Substitutions in a minibinder against ribosomal protein L7ae

The target is 50S ribosomal protein L7ae from Tumebacillus.

Target sequence: MNDGRIYNLLGLAMRAGALTAGNDACMSSVRSGKAALAVIASDTGGNAKKKYADKCKHYGVPLVELGTKDSLGHAVGKAQNAILVLTDRGFAHRILQLTGENIGGEAH

Starting minibinder: RRRDVYRFLYKIAVNGDPDDPEARRERRRQFRQYRDSEDFDEALRVLGRDLFEEFLEFFDEEDQRFLRDRFERYVRRQ

All structures and binding outcomes here were predicted computationally, and none was measured in an experiment.

The first step made Tyr6→Asp and Tyr10→Met in the binder's first helix. The starting design could not be placed reliably on the target, so neither tyrosine had known partners. When the pair was applied, predicted binding went down. The variant had no dependable placement either, leaving no contacts to explain the drop.

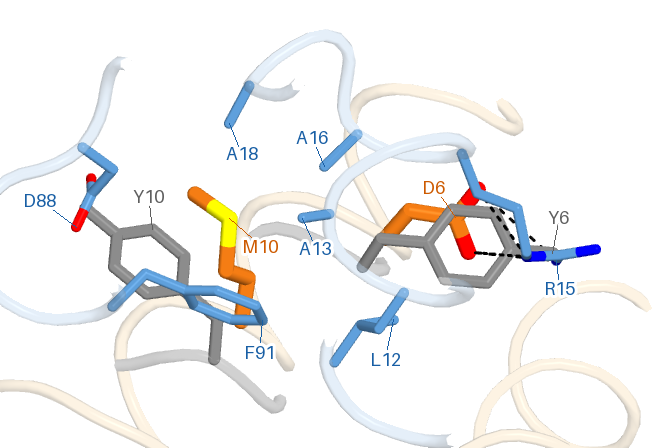
Tyr6→Asp and Tyr10→Met near target Leu12, Arg15, Ala16 and Phe91, with old side chains gray, new ones orange and target residues blue. These views use one predicted model apiece and draw its polar contacts as dashes; a bond that most other predictions lack is treated as absent in the text.

Step two returned to the starting design for Leu9→Met and Tyr10→Arg, again at positions without established contacts. The modeled binder now bound less readily. Its position remained uncertain, and neither substitution could be singled out.

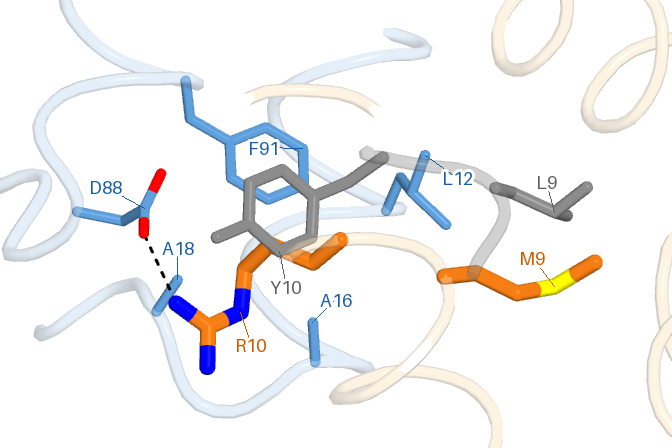
Leu9→Met and Tyr10→Arg near target Leu12, Ala16, Asp88 and Phe91.

Step three tried Tyr10→Ala with Asp50→Glu in the fourth helix, where the partners were likewise unknown. The modeled pair appeared to enhance binding and became the current lead. A definite pose emerged, with Ala10 against target Leu12 and Phe91. Glu50 formed a salt bridge to target Arg5, though it also sat near the like-charged target Asp3. A small side chain may have let the first helix settle onto the hydrophobic surface, while glutamate offered extra reach, but the two effects were not separated.

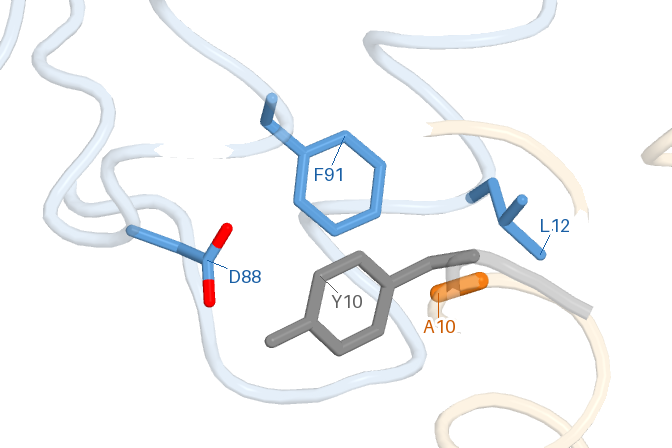
Tyr10→Ala beside target Leu12, Asp88 and Phe91.

Step four made Val46→Phe in the third helix, where the valine rested on target Leu12 and Arg15. The predictions suggested that this impaired binding. The binder lost its defined pose, perhaps because the ring was too large for a space that suited valine.

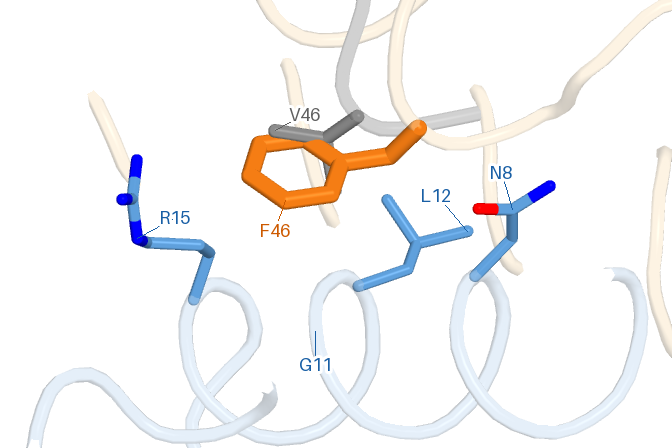
Val46→Phe beside target Asn8, Gly11, Leu12 and Arg15.

Step five combined Arg7→Lys and Leu51→Phe. Arg7 lay against target Ala16 and hydrogen-bonded to its backbone, while Leu51 contacted target Arg5 and Leu9. With these substitutions, predicted affinity fell. The placement became uncertain. The shorter lysine might have missed the backbone, or the phenylalanine might have crowded the interface.

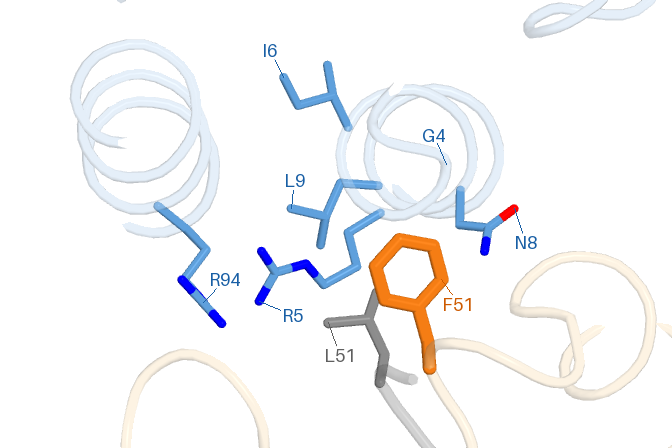
Leu51→Phe near target Arg5, Asn8 and Leu9, with the variant laid onto the earlier design's pose.

Step six was Glu42→Gln, at a third-helix residue that formed a salt bridge with target Arg15. When it was applied, predicted binding stayed about flat, and the current lead was kept. The glutamine only grazed Arg15, so the bridge had probably contributed little, as is common for ion pairs exposed to water.

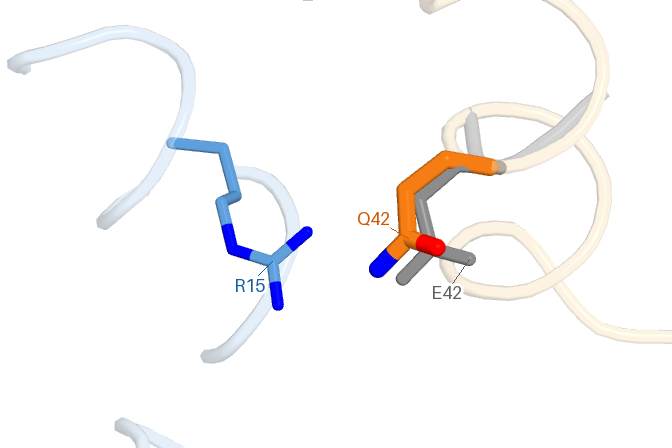
Glu42→Gln beside target Arg15.

Step seven paired Asn15→His in the first helix with Tyr74→Glu in the fifth. Neither old residue had a consistent target contact. The binder was now predicted to bind more readily, and both substitutions entered the current lead. His15 hydrogen-bonded to target Asp88 and lay against target Gly90, whose lack of a side chain lets a ring come close. Glu74 made no lasting contact, and binder Glu50 was no longer near target Asp3. The histidine seemed the likelier contributor, although this step could not establish that.

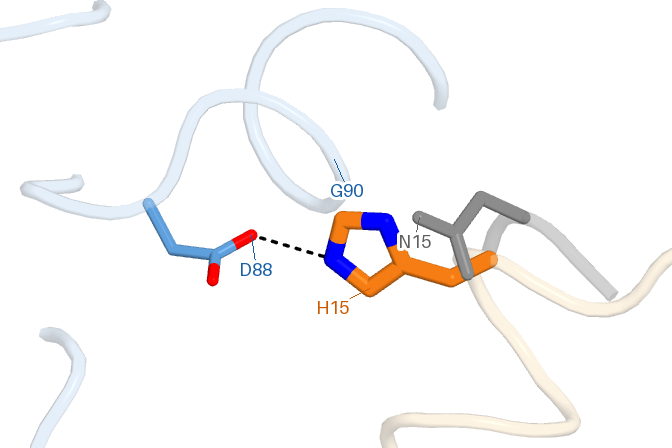
Asn15→His beside target Asp88 and Gly90.

Step eight made Arg7→Tyr and Leu47→Met. Arg7 held the backbone of target Ala16, and Leu47 brushed target Asn8 and Leu12. In the model, the pair appeared to impair binding. Tyr7 hydrogen-bonded to target Asp88 instead, Met47 kept the same faint contacts, and binder Arg3 came off target Gly17. The new bond may have been a poor trade for the grip on the Ala16 region.

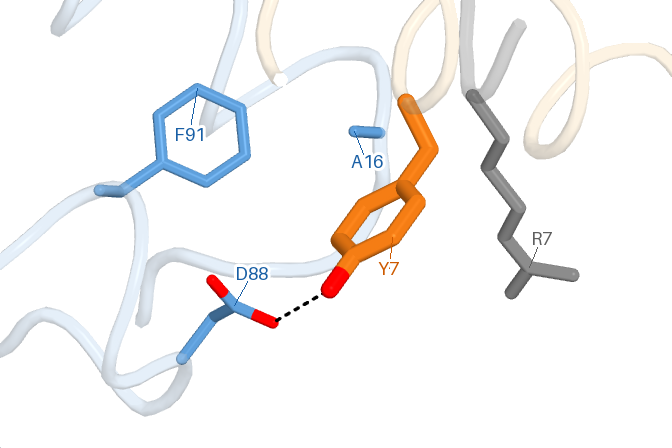
Arg7→Tyr near target Ala16, Asp88 and Phe91.

Step nine tested His15→Met alone, replacing the residue that engaged target Asp88 and Gly90. By prediction, this impaired binding severely. Methionine found no stable partner, and its side chain cannot donate a hydrogen bond to a carboxylate. That supported the idea that histidine had driven the gain in step seven.

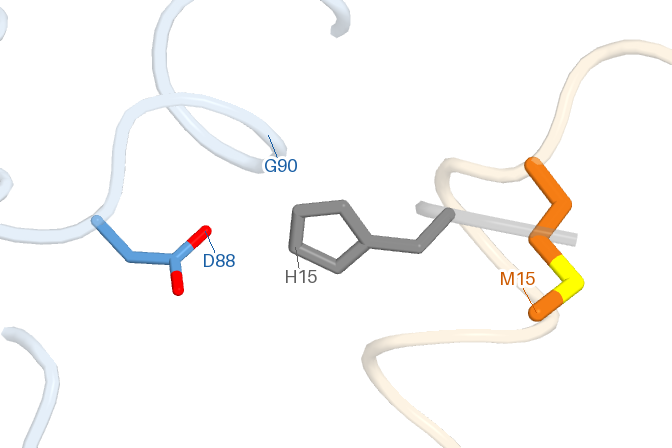
His15→Met beside target Asp88 and Gly90.

Step ten made Arg7→Phe alone, at the arginine bonded to the backbone of target Ala16. With it, computed affinity fell sharply. The ring touched target Ala16, Asp88 and Phe91, but the hydrogen bond was gone. Binder Tyr6 also left target Leu12, and binder Glu50 again approached target Asp3. Aromatic packing apparently could not replace a long donor reaching the backbone.

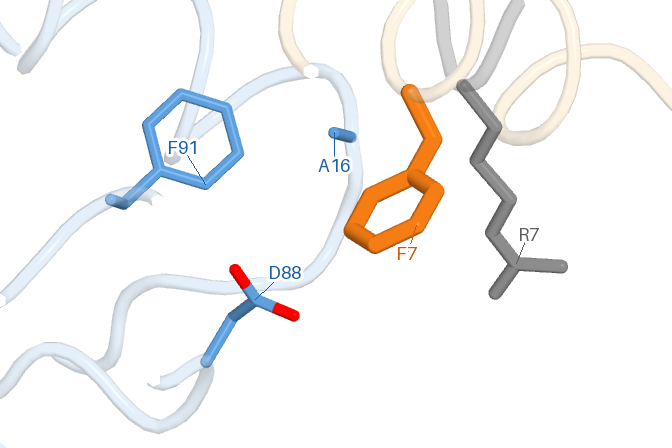
Arg7→Phe near target Ala16, Asp88 and Phe91.

Step eleven combined Arg3→Ile and Glu54→Arg. Arg3 lay along target Ala16 and Gly17, while Glu54, in the fourth helix, formed salt bridges with target Arg5 and Arg94. When both were applied, predicted binding stayed roughly level, and the current lead stood. Ile3 retained only the Ala16 contact, Arg54 sat near the like-charged target Arg94, and binder Leu51 lost touch with target Arg5. The contacts did not explain this tolerance. Either the bridges were dispensable or the isoleucine offset their loss.

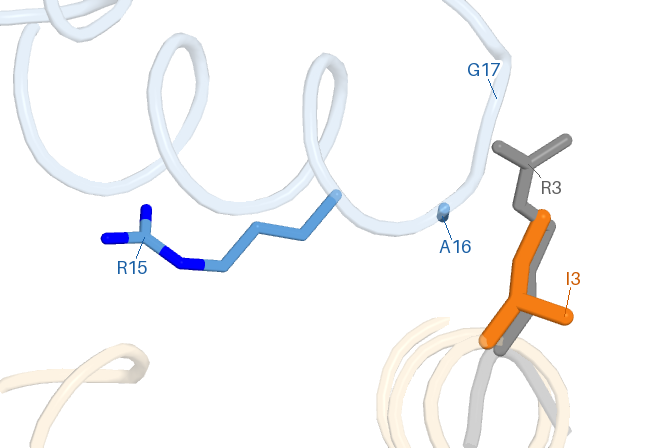
Arg3→Ile beside target Arg15, Ala16 and Gly17.

Step twelve made Arg7→His and Glu54→Gln, replacing the backbone bond to target Ala16 and the bridges to target Arg5 and Arg94. The modeled binder now bound far less readily. His7 scarcely reached Ala16, while Gln54 kept a hydrogen bond to Arg94. Since even a charge reversal at position 54 had been tolerated in step eleven, losing Arg7 was the more plausible cause.

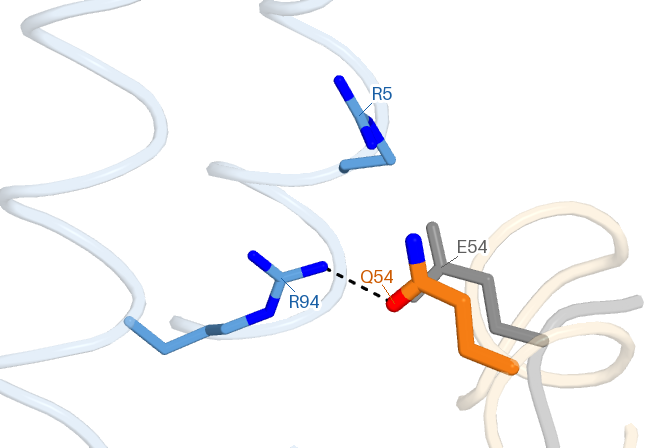
Glu54→Gln beside target Arg5 and Arg94.

Step thirteen paired Tyr6→Asp with Glu54→Ala. Tyr6 covered target Leu12, Arg15 and Ala16, and Glu54 bridged target Arg5 and Arg94. The modeled combination appeared to impair binding greatly. The binder adopted a different pose, with Asp6 salt-bridged to target Arg15 and Ala54 against target Asn8, Leu9 and Leu12. Losing the tyrosine's broad surface may have unseated the first helix, though the alanine could have contributed.

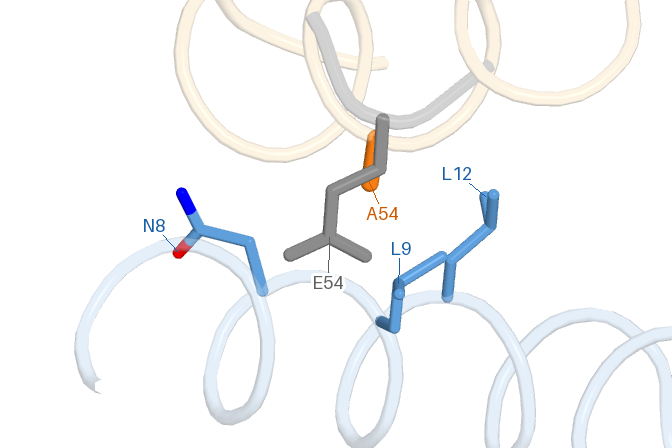
Glu54→Ala near target Asn8, Leu9 and Leu12, with the old binder laid onto the new pose.

Step fourteen made Ala10→Asp and Glu50→Lys. Ala10 sat on target Leu12 and Phe91, and Glu50 paired with target Arg5. The predictions indicated much weaker binding. No reliable pose survived. Both changes were chemically suspect, since one would put a charge on a hydrophobic patch and the other would face arginine with lysine.

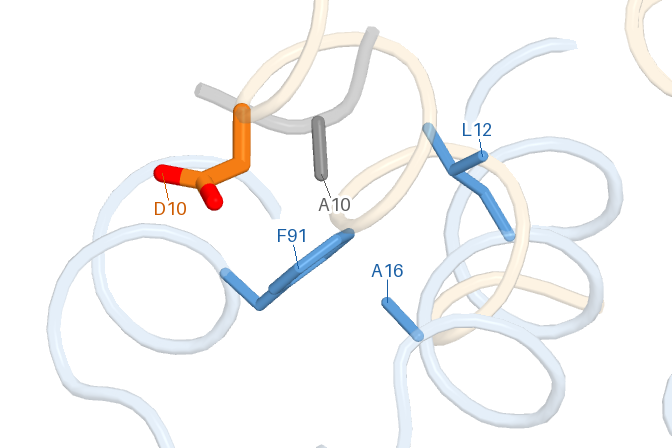
Ala10→Asp near target Leu12, Ala16 and Phe91, with the variant laid onto the earlier design's pose.

Step fifteen was Ala13→Ile, at a first-helix residue that only skimmed target Leu12 and Arg94. With it, predicted affinity rose substantially, and this variant became the current lead. The new contact was a backbone hydrogen bond with target Arg94. An isoleucine side chain cannot make that bond itself, so its bulk may have helped seat the helix, although the contacts did not fully explain so large a gain.

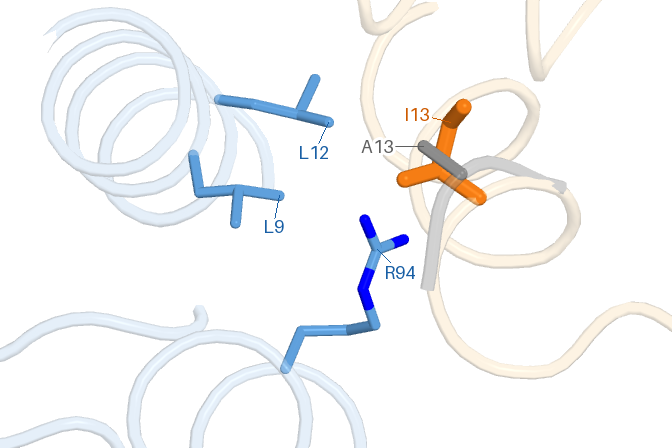
Ala13→Ile near target Leu9, Leu12 and Arg94.

Step sixteen made Ala43→Met, at a third-helix position with no regular target contact. When it was applied, predicted binding went down steeply. Met43 did not engage the target either, but binder Ala10 lost its contact with target Leu12 while binder Leu9 gained one. The larger side chain may have disturbed the packing of the binder's own helices.

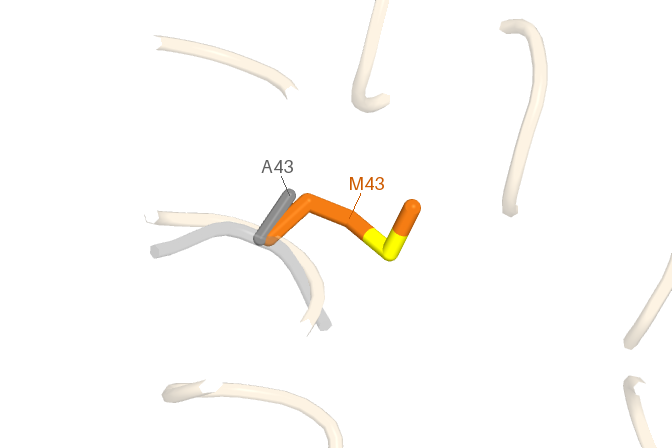
Ala43→Met, with no target residue close enough to be drawn.

The best design overall came from step fifteen and carried Tyr10→Ala, Ala13→Ile, Asn15→His, Asp50→Glu and Tyr74→Glu. It had a confidently modeled interface and was predicted to bind far better than the start.

Final sequence: RRRDVYRFLAKIIVHGDPDDPEARRERRRQFRQYRDSEDFDEALRVLGRELFEEFLEFFDEEDQRFLRDRFEREVRRQ

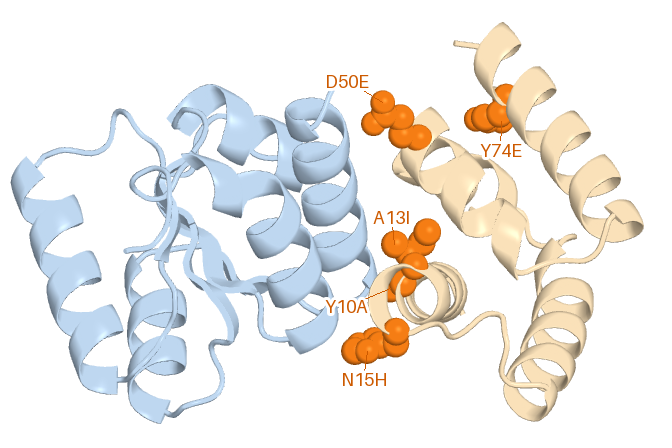
The final complex, with the target pale blue, the binder pale orange and side chains that differ from the start shown as orange spheres.

For this target, the predictions favored covering the hydrophobic surface around its Leu12, Ala16 and Phe91, with polar contacts at the edges. The binder's first helix carried much of that interface through a broad aromatic Tyr6, a small Ala10, and Val14 against target Gly90, Phe91 and Arg94. Single substitutions gave the clearest support to Arg7 as a long donor to the target Ala16 backbone, isoleucine over alanine at binder position 13, and His15 as a partner for target Asp88.

On the binder's other helices, the predictions favored a compact Val46 against target Leu12 and Arg15, Leu51 against target Arg5, Asn8 and Leu9, and an acidic Glu50 facing target Arg5, although positions 50 and 51 were never varied alone. The salt bridges from binder Glu42 and Glu54 looked more negotiable. The things to avoid in the binder were replacing Arg7 or His15, adding bulk at 43 or 46 and, on evidence from paired substitutions only, aspartate at 6, a large or charged residue at 10, lysine at 50 and phenylalanine at 51.